The binder covers a mostly helical surface of the flagellar secretion chaperone FliS, from the PVC group, where nonpolar patches lie among charged and polar side chains. The binder is a 63-residue miniprotein with three helices. Every structure here is computed, and every gain, loss or tie is a calculated estimate rather than a measurement.

Target sequence: MIAQQYETQKVLSASPMELILMLYDGALRSLSQALAAFDLADDIERMNGIHEQLLRAQDFITELACSLDIERGGELAEQLNRLYEFMLHHLAVANSEKQRKPVEDVKSMLTELRNSWSQAMERVPREEQPEPVPVDRTGSFRISG

Starting binder: MLQEALEKLESGEGGAPEAALEQLKAVQRKFKKAKAENDLDEDEEYDALVELLREERERRARQ

Edits always name binder residues. Each variant is made from the best design so far, the baseline, and compared with it.

What happens with P17R/A20G? Both positions are in helix 2, where P17 grazes target I70 and A20 grazes target S67 and I70.

Prediction: The variant ranks far worse, and the model cannot place it with confidence. Such light contacts explain little, but arginine may be hard to accommodate here, and glycine may weaken the helix.

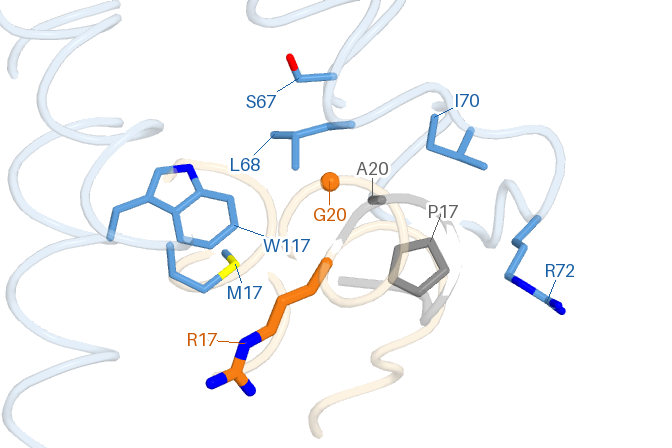
P17R/A20G is laid onto the earlier pose near target S67, I70 and W117, with old side chains gray, new ones orange and target residues blue. Only one of the repeated predictions is pictured each time, with dashes for its possible hydrogen bonds; the text follows the consensus of the predictions, so the two can differ.

How does L49I/R54N fare? In helix 3, L49 rests against target L19, M22 and L23, while R54 forms salt bridges with target D59 and E63.

Prediction: Binding is much less likely, by the model, and no reliable pose emerges. Isoleucine branches close to the backbone and may fit the nonpolar patch poorly, while asparagine gives up the charge pairing. Either could be responsible.

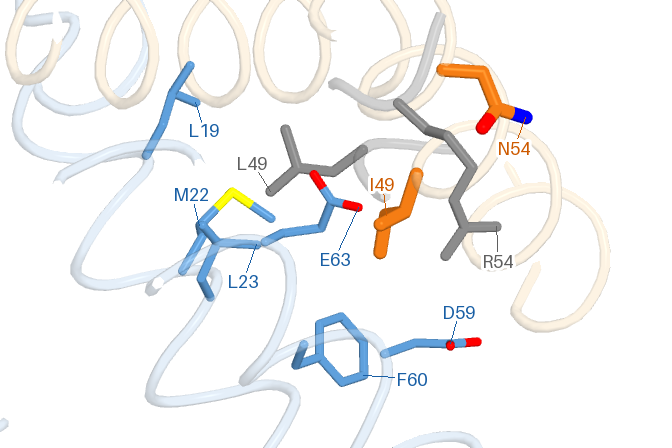
L49I/R54N is superimposed on the earlier pose beside target L19, M22, L23, D59 and E63.

What does L24M/K32N do? In helix 2, L24 lies against target P16, L19 and I20, and K32 just reaches target S13.

Prediction: The modelled interface improves, and this variant becomes the baseline. M24 keeps the same partners, while N32 meets target S13 and hydrogen-bonds to the backbone of target A14. Elsewhere, binder P17 gains contact with target W117. Flexible methionine may settle well into the patch, and a short amide suits an exposed loop backbone, but their effects are not separated.

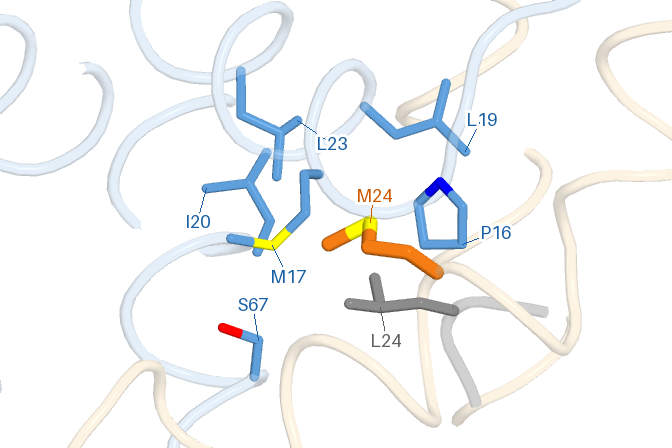
L24M is shown with target P16, L19 and I20.

What follows from P17A/Q28F/L53V? P17 now touches target W117. Q28, in helix 2, hydrogen-bonds to the target A14 backbone and contacts target P16 and L19. L53, in helix 3, leans on target L23 and E63.

Prediction: The combination is computed to be strongly unfavorable, leaving the pose uncertain. Phenylalanine cannot make glutamine's hydrogen bond, a plausible cause, though the other edits also alter packing.

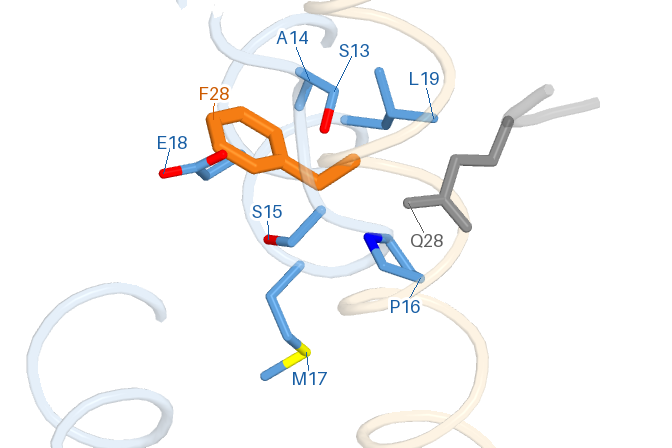
Q28F is overlaid on the earlier pose by target A14, S15, P16 and L19.

How does the model judge L6Y/A19E/N32L? L6, in helix 1, sits against target E112 and L113. A19, in helix 2, brushes target S67 and D69, and N32 holds the target A14 backbone.

Prediction: Predicted affinity decreases sharply, with no dependable placement. Tyrosine may be too bulky, glutamate could repel target D69, and leucine has no side-chain group for hydrogen bonding.

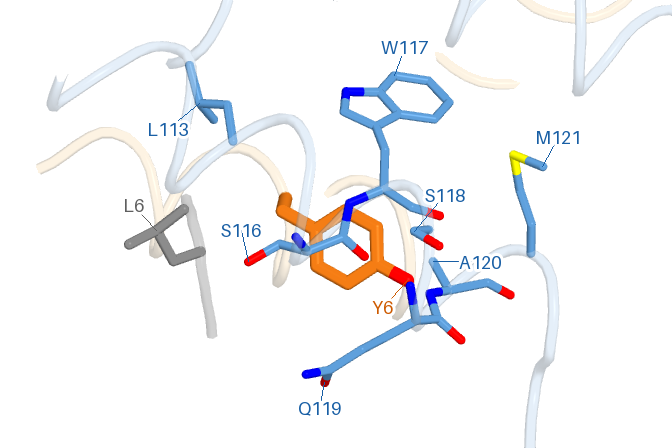
L6Y is placed on the earlier pose near target L113, S116 and W117.

What is the effect of L21F/R54N? L21, in helix 2, contacts target P16, M17 and I20, and R54 pairs with target D59 and E63.

Prediction: The variant ranks far worse and has no trustworthy pose. A rigid ring may crowd the patch around L21. R54N has now appeared in two large losses, which casts suspicion on it without isolating it.

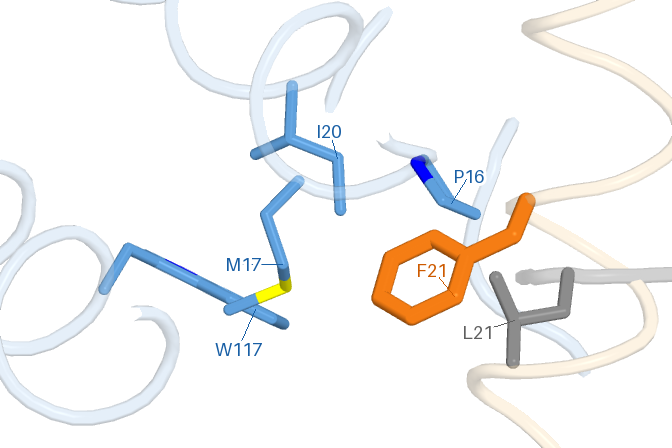
L21F appears alongside target P16, M17, I20 and W117.

What about L6Y/V50L? L6 packs against target E112 and L113, and V50, in helix 3, against target F60 and E63.

Prediction: The modelled interface deteriorates greatly. The binder shifts, and Y6 finds no lasting partner. L50 keeps valine's contacts and adds target D59, but helix 1 loses others, including the hydrogen bond from binder E10 to target S116. This suggests that tyrosine unseats helix 1, although V50L may contribute.

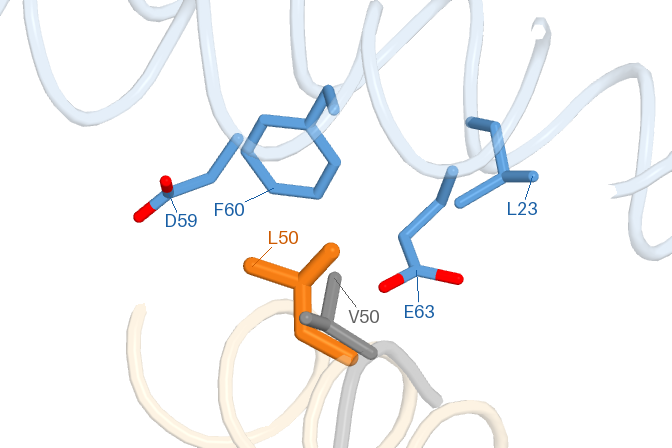
V50L is shown with target D59, F60 and E63.

How does K8R/S11A/P17V compare? In helix 1, K8 forms a salt bridge with target E75, touches target L76 and hydrogen-bonds to target Q79, while S11 has no consistent contact. P17 rests on target W117.

Prediction: Predicted affinity increases, and all three edits carry forward. R8 retains lysine's interactions and also packs against target Q79. A11 grazes target R123, and V17 contacts target W117, A120 and M121. Valine's fuller coverage of this nonpolar patch is a likely benefit, but no edit can claim the gain alone.

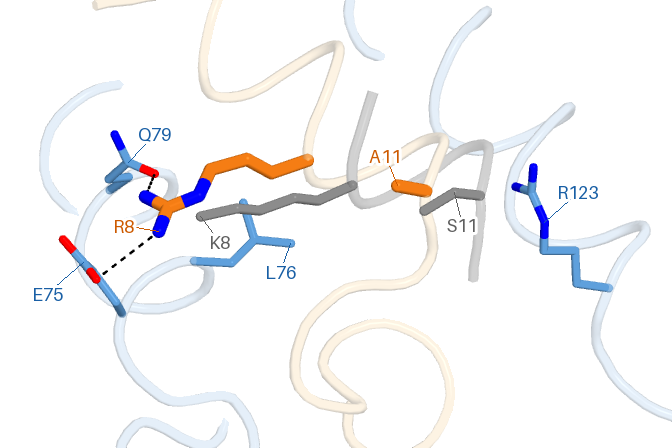
K8R/S11A is shown with target E75, L76, Q79 and R123.

What comes of Q23N/L53S? Q23, in helix 2, touches target S67, and L53 lies against target L23 and E63.

Prediction: This variant is more likely to bind, by the model, and becomes the baseline. N23 hydrogen-bonds to the target S67 backbone. S53 gives up target L23 but hydrogen-bonds to target E63. Both shorter side chains seem to put a polar group within reach of a partner, perhaps outweighing the lost leucine packing.

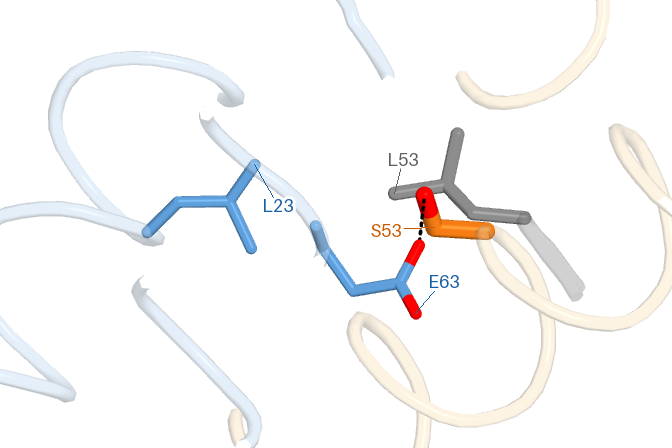
L53S is drawn with target L23 and E63.

Where does L9F/D43N rank? L9, in helix 1, nestles among target L76, S116, W117 and A120. D43, in helix 3, forms a salt bridge with target R29.

Prediction: It ranks worse. F9 adds target L80 and a backbone hydrogen bond to target R123, but binder E10 loses target S116 and binder V17 loses target A120. N43 holds target R29 by a hydrogen bond only. The larger ring may displace its neighbors, and the neutral amide probably attracts arginine less.

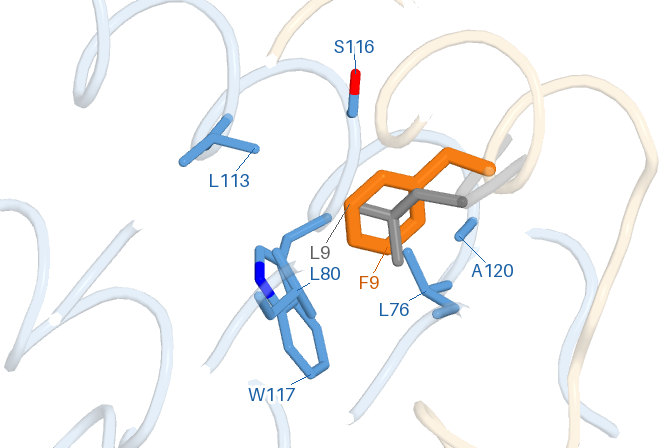
L9F is shown among target L76, L80, S116, W117 and A120.

What does F31G/E42D do? F31, in helix 2, covers target A14, L19 and M22. E42, in helix 3, forms a salt bridge with target R29.

Prediction: The edits are computed to be highly unfavorable, and the model settles on no pose. Glycine removes a large nonpolar side chain and may loosen the helix. Aspartate keeps the charge but may fall short of target R29.

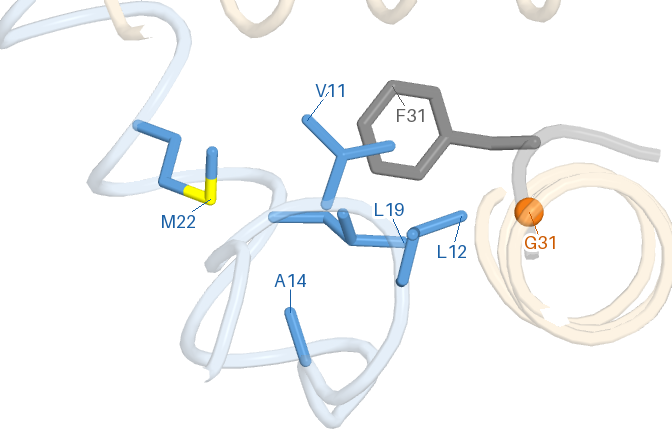
F31G is mapped onto the earlier pose beside target A14, L19 and M22.

How does E10R/R54V fare? E10, in helix 1, touches and hydrogen-bonds to target S116, and its backbone bonds to target R123. R54 now pairs with target D59.

Prediction: Predicted affinity is essentially unchanged, so the baseline stays. R10 keeps the bond to target S116 and adds contact with target Q119, though the bond to target R123 goes. V54 trades the salt bridge for packing against target E63. That bridge appears dispensable here, unless the edits offset each other.

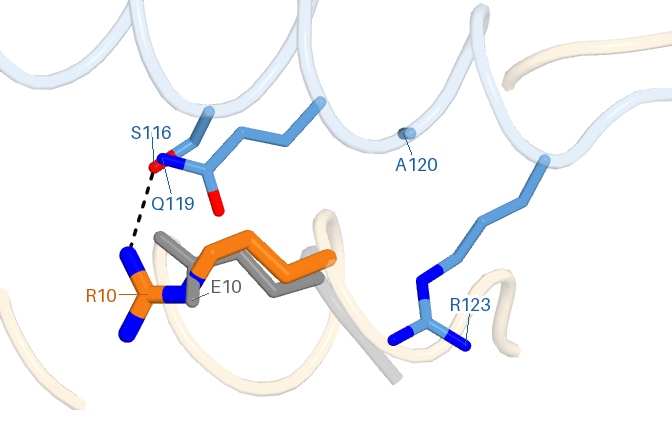
E10R is shown with target S116, Q119, A120 and R123.

What happens with M24V/A36S? M24 spans target P16, L19 and I20, while A36, in helix 2, brushes target V11.

Prediction: The modelled interface deteriorates. V24 reaches only target P16, and S36 has no stable contact. Valine is probably too short for a patch that leucine and methionine both cover, though A36S may share the cost.

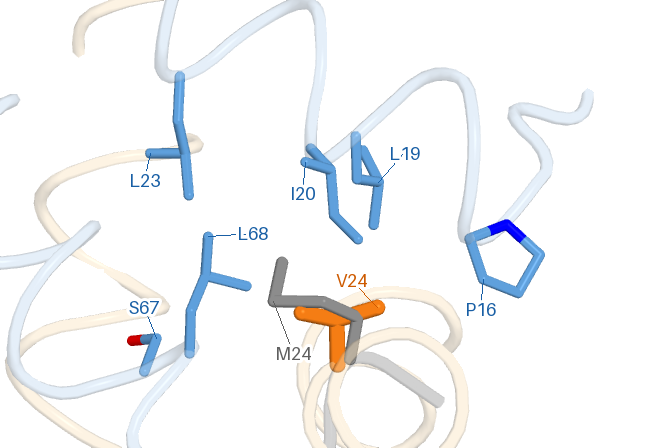
M24V is drawn near target P16, L19 and I20.

What is expected of E10A/R54Q? E10 hydrogen-bonds to target S116 and, through its backbone, to target R123. R54 bridges to target D59.

Prediction: Binding is less likely, by the model. A10 touches target S116 and Q119 and keeps the backbone bond, but cannot make the side-chain bond. Q54 packs against target E63, and binder V17 loses target A120 and M121. Since the tied variant also lacks the bridge to target D59, the loss may owe more to position 10.

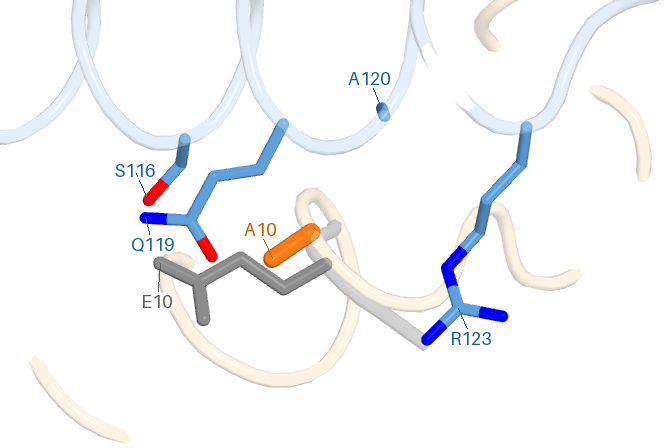
E10A is shown with target S116, Q119, A120 and R123.

How does L49R/V50K compare? These helix 3 neighbors face the target, L49 at its L19, M22 and L23 and V50 at its F60.

Prediction: Predicted affinity decreases steeply, and no convincing pose is found. Both edits put charge against nonpolar surface, where shedding water is probably too costly.

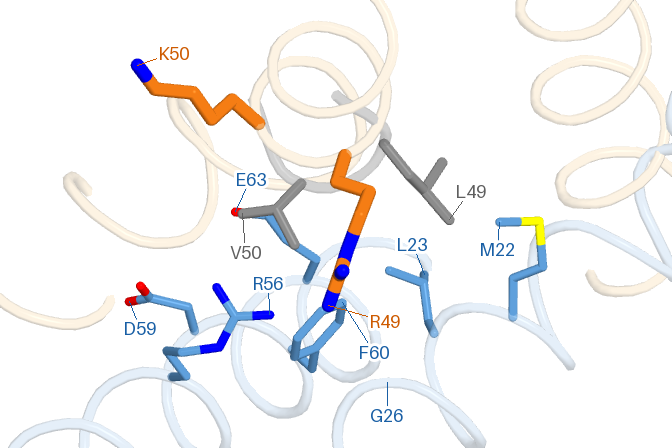
L49R/V50K is laid over the earlier pose near target M22, L23, F60 and E63.

What follows from E4P/R8Y? In helix 1, E4 grazes target Q79, while R8 pairs with target E75, touches target L76 and hydrogen-bonds to target Q79.

Prediction: The variant ranks far worse. P4 packs against target Q79 and Y8 against target L76, A77 and L80, but arginine's polar links are gone, and binder V17 loses target A120 and M121. The new packing may not repay those losses, and proline may distort the helix.

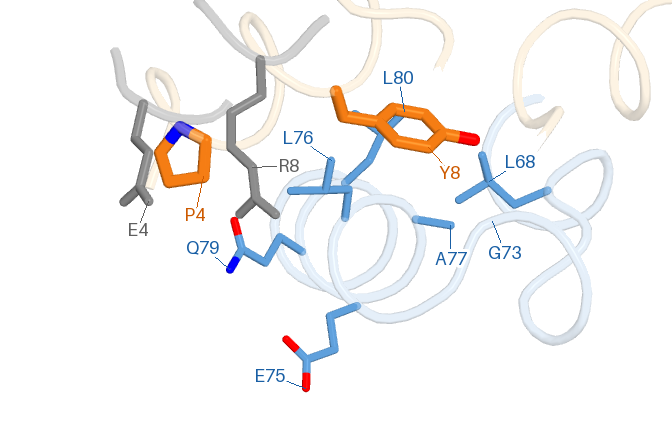
R8Y/E4P is shown with target E75, L76, A77, Q79 and L80.

What does E4S/Q28I/Y46H do? E4 lightly touches target Q79. Q28 bonds to the target A14 backbone and contacts target S15, P16 and L19. Y46, in helix 3, lies across target M22, D25, G26, R29 and F60.

Prediction: The set is computed to be very unfavorable, with no reliable pose. Isoleucine, like phenylalanine, cannot supply the hydrogen bond at 28, and the smaller histidine may cover less than tyrosine.

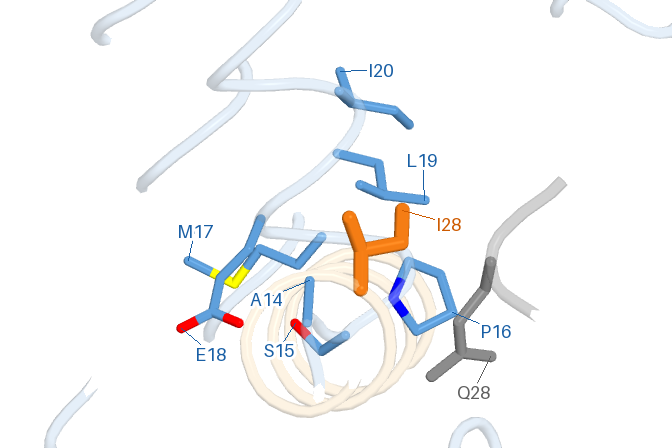
Q28I is set on the earlier pose by target A14, S15, P16 and L19.

The best design overall is the Q23N/L53S variant, which accumulates K8R/S11A/P17V/Q23N/L24M/K32N/L53S. It ranks far better than the start, and its predicted interface is confident.

Final binder: MLQEALERLEAGEGGAVEAALENMKAVQRKFNKAKAENDLDEDEEYDALVELSREERERRARQ

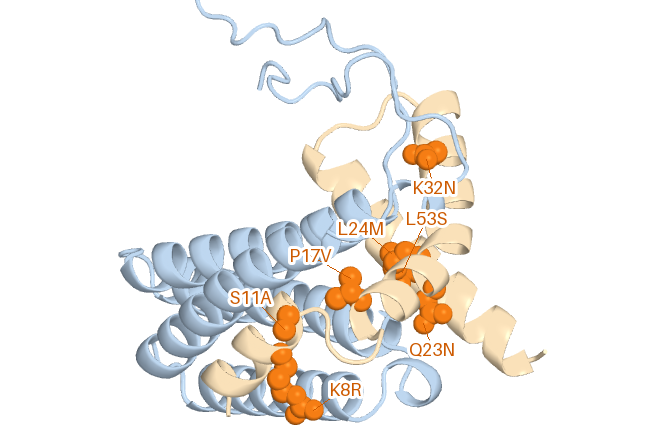
The final complex shows the target in pale blue and the binder in pale orange, with side chains that differ from the start as orange spheres.

The predictions favor nonpolar side chains of well-matched size, although every variant combines edits and so single-position preferences remain inferences. Binder M24, F31 and L49 cover the patch formed by target P16, L19, I20, M22 and L23, with Y46 and V50 extending to target F60. Binder L6, L9, V17 and L21 cover the stretch from target L113 through W117 to M121.

Around these patches, the predictions favor amides at binder 23, 28 and 32 that reach the target backbone at S67 and A14, and hydrogen-bonding side chains at binder 10 and 53 for target S116 and E63. They also favor arginine at binder 8, facing target E75, and acids at binder 42 and 43, facing target R29. The salt bridge from binder 54 looks less essential.

The changes to avoid, by these predictions, are aromatic rings at binder 6, 8, 9 and 21, shrinking 24 or 31, charge at 49 and 50, nonpolar replacements at 28 and 32, and new glycine or proline within the helices.